# Minibinder design against PAI 1

The target is protease synthase and sporulation negative regulatory protein PAI 1, from Actinomycetaceae.

Target sequence: MEIRPAQLTDAPALVVLSRETFTETFGAGYPPQDLAAFLETAYTVADYSQQINDPSSGVWVLADGDDLCGYVTAGRCKLPSKLVQPEDGEIKRLYLLQKYQRRGWGTKLFETALNWLIDTNHPVLWLGVWSENFDAQKLYQRYGFDYADEYQFQVGESRDREFIYRRIVA

Starting minibinder, 74 residues: MKELIKSLLKYAYKRETNPEYKKKFKELLEEREKLSEEELKERVKKFIKENEGKKFKIESSVAKFLEVAKEIIQ

Backbone model:
Amino acid sequence: MEIRPAQLTDAPALVVLSRETFTETFGAGYPPQDLAAFLETAYTVADYSQQINDPSSGVWVLADGDDLCGYVTAGRCKLPSKLVQPEDGEIKRLYLLQKYQRRGWGTKLFETALNWLIDTNHPVLWLGVWSENFDAQKLYQRYGFDYADEYQFQVGESRDREFIYRRIVA
Amino acid sequence: MKELIKSLLKYAYKRETNPEYKKKFKELLEEREKLSEEELKERVKKFIKENEGKKFKIESSVAKFLEVAKEIIQ
Repeated sequence: MEIRPAQLTDAPALVVLSRETFTETFGAGYPPQDLAAFLETAYTVADYSQQINDPSSGVWVLADGDDLCGYVTAGRCKLPSKLVQPEDGEIKRLYLLQKYQRRGWGTKLFETALNWLIDTNHPVLWLGVWSENFDAQKLYQRYGFDYADEYQFQVGESRDREFIYRRIVA
Repeated sequence: MKELIKSLLKYAYKRETNPEYKKKFKELLEEREKLSEEELKERVKKFIKENEGKKFKIESSVAKFLEVAKEIIQ
């Protein structure tokens, strides 16, 4: 298994993987109708293709041969906080299929995106995290991220409390 | 388009557990080698139409294939 930059031919599998990992992580918490409505528009081949081709965006996969097992995305911050500046970076998505969790791959994917954002000169780094994801919050705090804001994340007609964490790079 | 459909078919085939649909994905993979881009587009449209209105679980590889394939061939 290896972590590598995504290629354009990965985009369809990334959409499927994105839907799978979101469903595994959060699916039981939403009415099926809300989950379905969210998944119809949240992940597209066009968006991943654009990100993969855009030098200001980063997309990485955890691959086992032709199988995609997890992924991380990063780029310019789009989180809904008044504190965000145009030059700020964001780790946008970080997901693993359940069967590959708790083996250190999540941390390795996170470090890949984090190091890329630092190396591409973002003065402040941001991420969103579900308010009840305590393990992820502990990880982010270990890497120097602190709570800065929060918002309501919408899934169909459902809303969840998402925290916005920030790290000032220097 | 053909490389994106190939990638999606390989993913769906590997993950599908229903023998009927697993066989259909394998047939599509084999057929796509011999088809032009336009012929492949029409073949995928046919597969989508054949499964139109069927109910699948959200985690079903067929449901996932149908949704992503529609985007690729539009």

The site is mostly helical. Target P12, V15 and V16 form a small hydrophobic patch, bordered by the charged R19, E20, D66 and D67, and by a stretch of accessible backbone at V45 and A46.

The starting binder lays helices 1 and 4 across this surface. Its L4, L8, V68 and I72 gather around target P12, while its Y11 lies over target A13 and V16. Polar side chains on both helices reach the border, and binder I58, in a loop, meets target L35.

All structures and binding effects here are computed, so they are plausible estimates and not measurements. Each candidate is made from, and compared with, the baseline, meaning the best design so far.

## Helix 3, away from the contact face

The first candidate carries V44I, and its predicted binding is stronger. Neither valine nor isoleucine at this helix 3 position keeps contact with the target. Elsewhere, binder K14 loses its salt bridge to target D67 but still rests against it. The extra methyl group may improve the binder's own packing, though the contacts do not explain the gain. V44I joins the baseline.

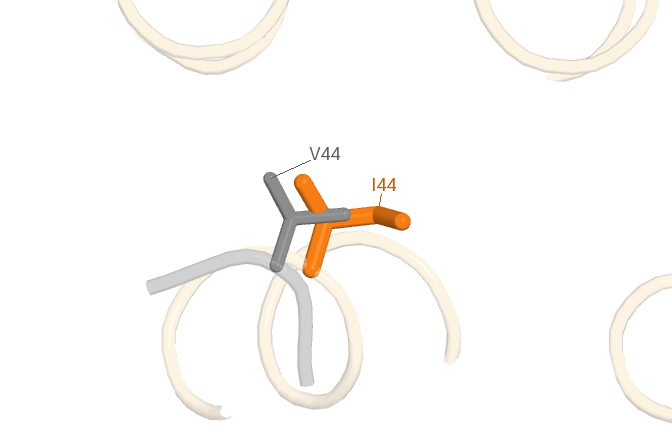
V44I, with the old side chain gray and the new one orange; target residues, blue in close-ups, are too distant to appear here. Throughout, dashed lines are the polar contacts of just the one model drawn; the discussion ignores those that don't recur across predictions.

## Helix 4 and the polar border

E71S makes predicted binding much weaker. In the baseline, binder E71 lies against target T44 and V45 and hydrogen-bonds to the backbone of V45 and A46, an arrangement suited to a carboxylate on a long side chain. Serine is probably too short to reach, although the candidate cannot be placed reliably enough to read its contacts.

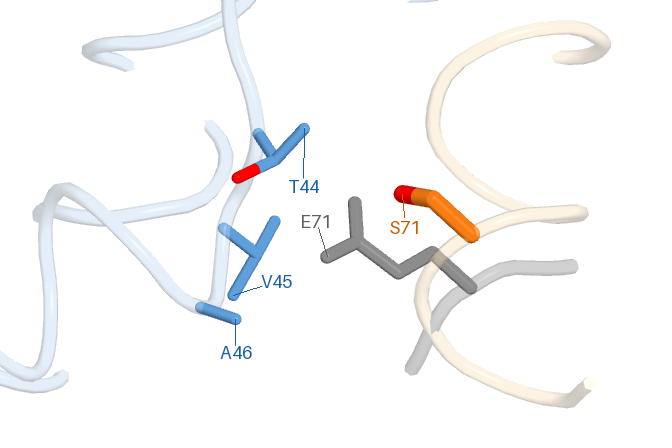
E71S beside target T44, V45 and A46.

With E71K, predicted binding is again much weaker, and the binder's position is uncertain. Lysine has ample length, but its positive tip cannot accept hydrogen bonds from backbone NH groups. Reach alone appears insufficient, and E71 stays.

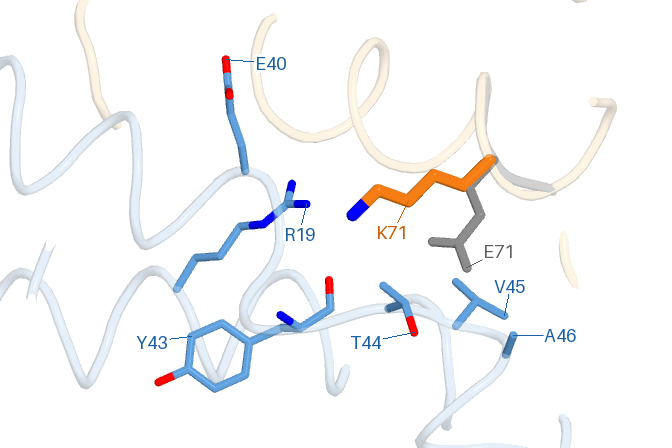
E71K laid onto the baseline pose, with target R19, E40 and Y43 through A46.

The next mutation, K64F, weakens predicted binding. Binder K64 rests on target V16 and E20 and forms a salt bridge with E20. Phenylalanine offers hydrophobic surface but nothing to pair with the charged border. No dependable complex emerges, so the missing polar tip is only a likely cause.

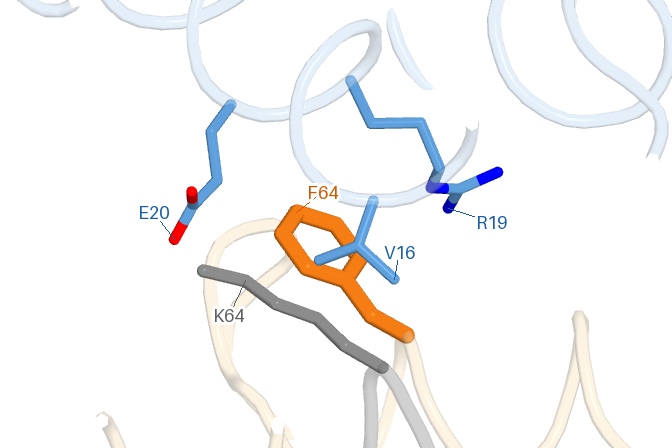
K64F near target V16, R19 and E20.

Pairing K10M on helix 1 with E71Q gives weaker predicted binding. Methionine cannot keep the salt bridge from binder K10 to target D66, while glutamine preserves the length of E71 at target V45 and A46 but removes its charge. The new contacts are unresolved, and the cost cannot be assigned to either mutation.

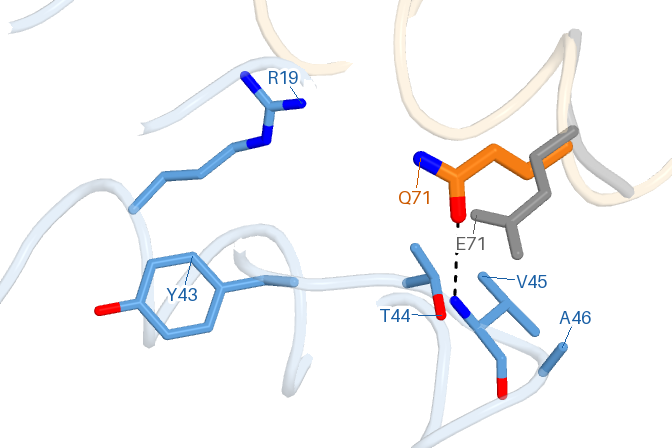
The E71Q mutation of this pair, with target R19 and Y43 through A46.

## The body of helix 3

Predicted binding is weaker for R43K. Binder R43 has no lasting contact with the target and lysine retains its charge, yet the candidate lacks a well-defined placement. The contacts offer no explanation; an effect on the binder's own fold is possible.

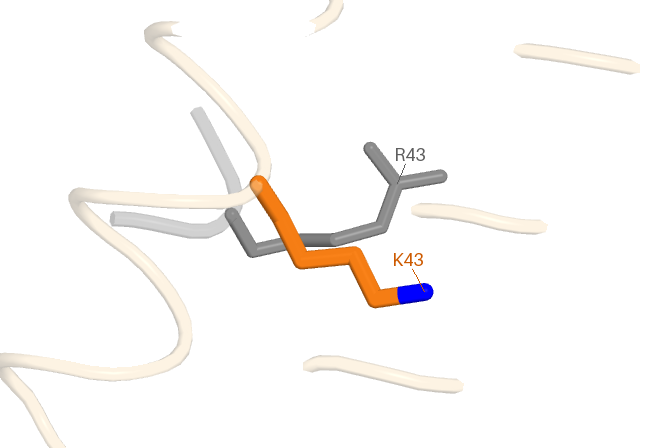
R43K, with no target residue near enough to draw.

## Polar contacts on helices 4 and 1

Together, E67R and E71H leave predicted binding much weaker. Binder E67 forms a salt bridge with target R19, so arginine would bring like charges together. Histidine puts a rigid ring where E71 reaches the target backbone. Either could contribute, and the modelled complex is too uncertain to say more.

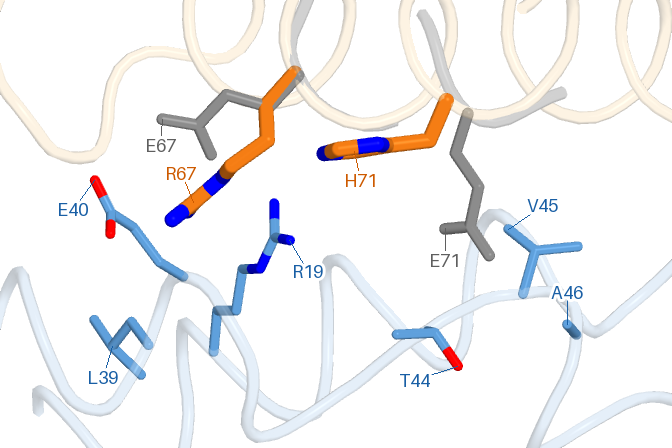
E67R and E71H laid onto the baseline pose, with target R19, L39, E40 and T44 through A46.

E71N, tried alone, also gives much weaker predicted binding, with no trustworthy pose. Asparagine can accept hydrogen bonds, but it is one methylene shorter than glutamate. Read alongside serine and lysine, it suggests that the backbone of target V45 and A46 needs an acceptor held far enough out.

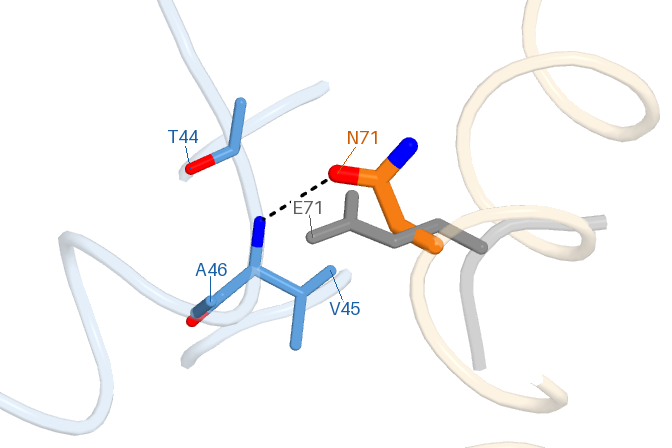
E71N next to target T44, V45 and A46.

On helix 1, the candidate with S7Y and K14S is predicted to bind much more weakly. Binder S7 hydrogen-bonds to the backbone of target T9, and binder K14 leans on target D67. Tyrosine may crowd the first contact and serine may fall short of the second, but without a reliable placement both ideas remain conjecture. The baseline still carries only V44I.

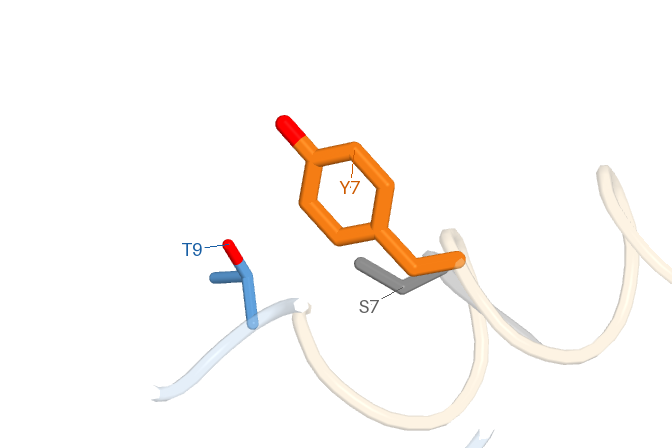
The S7Y mutation of this pair, beside target T9.

## Around target P12 and V16

L4M strengthens predicted binding. Leucine at this helix 1 position touches only target P12, whereas methionine keeps that contact and extends to target L8 and V45. Its longer, flexible side chain seems to cover more of the hydrophobic surface. Binder I58 also picks up target A36. L4M is carried forward.

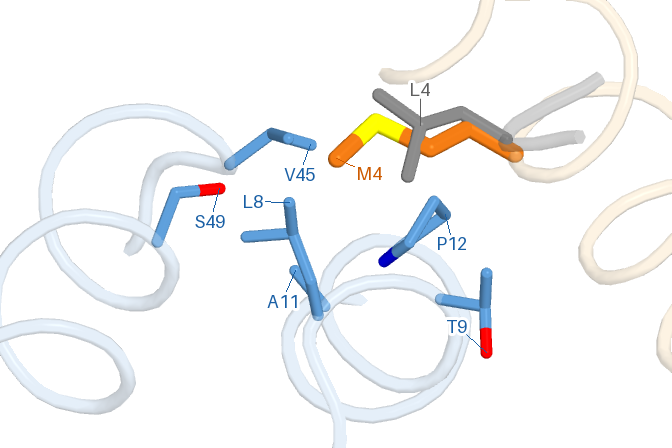
L4M among target L8, T9, A11, P12, V45 and S49.

On helix 4, K64Q yields stronger predicted binding. In the current baseline, lysine lies against target V16 and R19 and makes a salt bridge to E20. Glutamine keeps the packing and trades that bridge for a hydrogen bond to R19. A neutral amide plausibly suits the neighboring arginine better than another positive charge does. Binder M4 loses its contact with target L8, which suggests that contact is dispensable. K64Q enters the baseline.

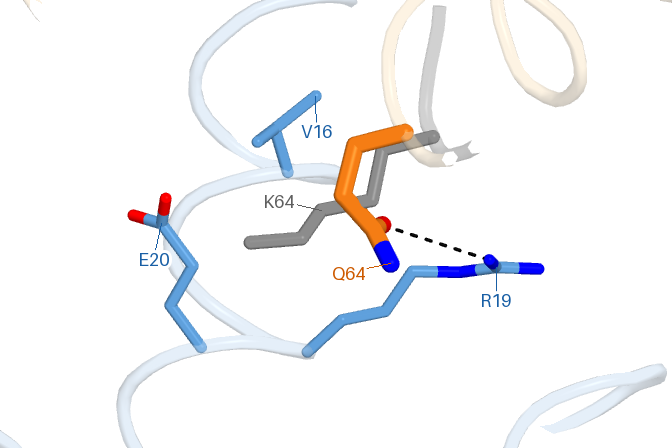
K64Q with target V16, R19 and E20.

When S7Y is combined with L8V, predicted binding becomes much weaker. The candidate replaces the serine that bonds to the backbone of target T9 and shortens binder L8, which sits against target P12. Its own contacts cannot be read with confidence. Both candidates containing S7Y fare badly, which casts suspicion on tyrosine, but neither isolates it.

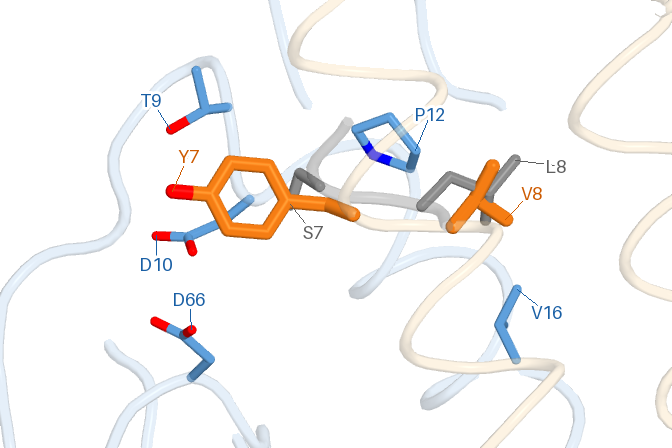
S7Y and L8V near target T9, D10, P12, V16 and D66.

Q64L produces much weaker predicted binding. Leucine still touches target R19 but loses the hydrogen bond to it, along with the packing on V16. Other contacts shift too: binder K14 regains its salt bridge to target D67, and binder E59 meets target L39. Meanwhile, binder K10 stops packing against target D66, and binder R15 loses its salt bridge to target D67 and its hydrogen bond to the backbone of target L68. As with phenylalanine, the result suggests that position 64 needs a polar end. Q64 stays.

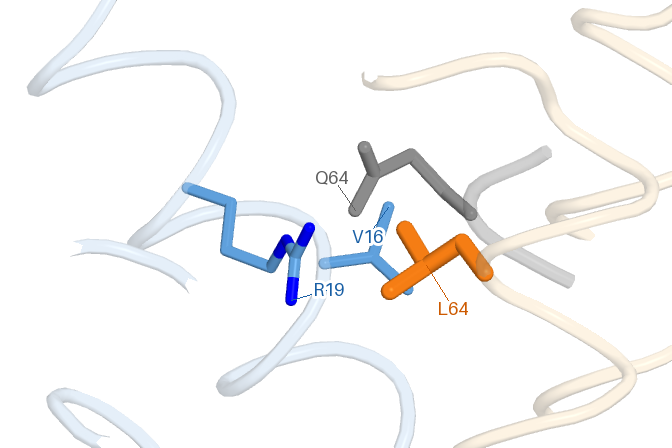
Q64L beside target V16 and R19.

## Helix 4 and positions outside the interface

N51Q with E71Q leaves predicted binding about the same. Binder position 51, on helix 3, makes no consistent target contact in either form. Q71 still lies against target T44 and V45 and bonds to the backbone of V45, though no longer to that of A46. Glutamine thus appears able to do much of glutamate's job in this background. That hints at K10M as a cost in the earlier pair, but the baseline and accompanying mutation both differ. Neither mutation is kept.

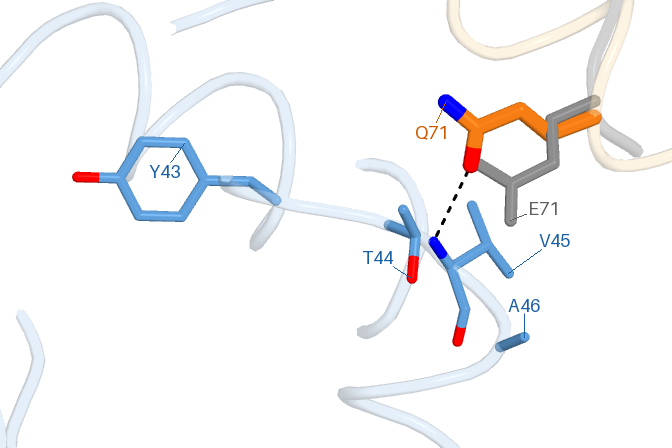
The E71Q mutation of this pair, with target Y43, T44, V45 and A46.

For K24Q combined with E67S, predicted binding is stronger. Binder position 24, on helix 2, has no steady partner on the target before or after. Binder E67 by now only grazes target R19, whereas serine hydrogen-bonds to both R19 and E40. A hydroxyl can donate and accept, so it may suit these opposite charges better than a carboxylate, which would repel E40. Binder I58 also gains contact with target L35, while binder K10 loses packing against target D66 but keeps the salt bridge. The contacts point toward E67S, although K24Q may contribute. Both are kept.

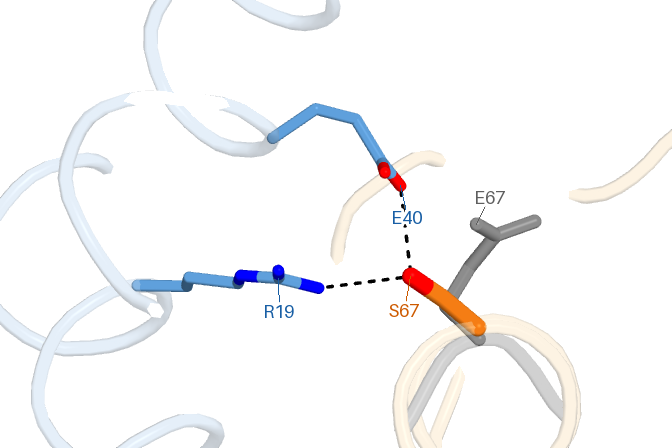
The E67S mutation of this pair, with target R19 and E40.

## The whole interface

The best design carries L4M, K24Q, V44I, K64Q and E67S, and its predicted binding is much stronger than that of the starting design, with a confidently modelled interface.

Final sequence: MKEMIKSLLKYAYKRETNPEYKKQFKELLEEREKLSEEELKERIKKFIKENEGKKFKIESSVAQFLSVAKEIIQ

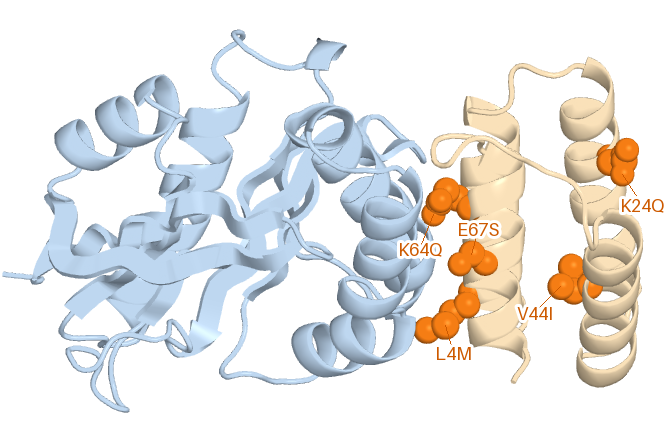
The final complex, with the target pale blue, the binder pale orange and side chains that differ from the start shown as orange spheres.

The predictions favor hydrophobic cover over target P12, supplied by binder M4, L8, V68 and I72, with methionine reaching onward to target V45. Binder Y11 covers target A13 and V16, and binder I58 meets target L35 and A36. Binder K10, K14 and R15 face the acidic edge formed by target D66, D67 and E20. Of these binder positions, only 4 is tested alone, so support for the others rests mainly on modelled contacts.

Along helix 4, the predictions favor polar side chains of suitable length: glutamine at 64 for target R19, serine at 67 between target R19 and E40, and a long hydrogen-bond acceptor at 71 for the backbone of target V45 and A46. Glutamate fills that last role, and glutamine may be tolerated.

They disfavor short or positive side chains at binder position 71, hydrophobic ones at 64, and possibly bulk at 7, where serine meets the backbone of target T9. Even conservative mutations off the interface deserve care, since on helix 3 the predictions prefer isoleucine to valine at 44 and arginine to lysine at 43.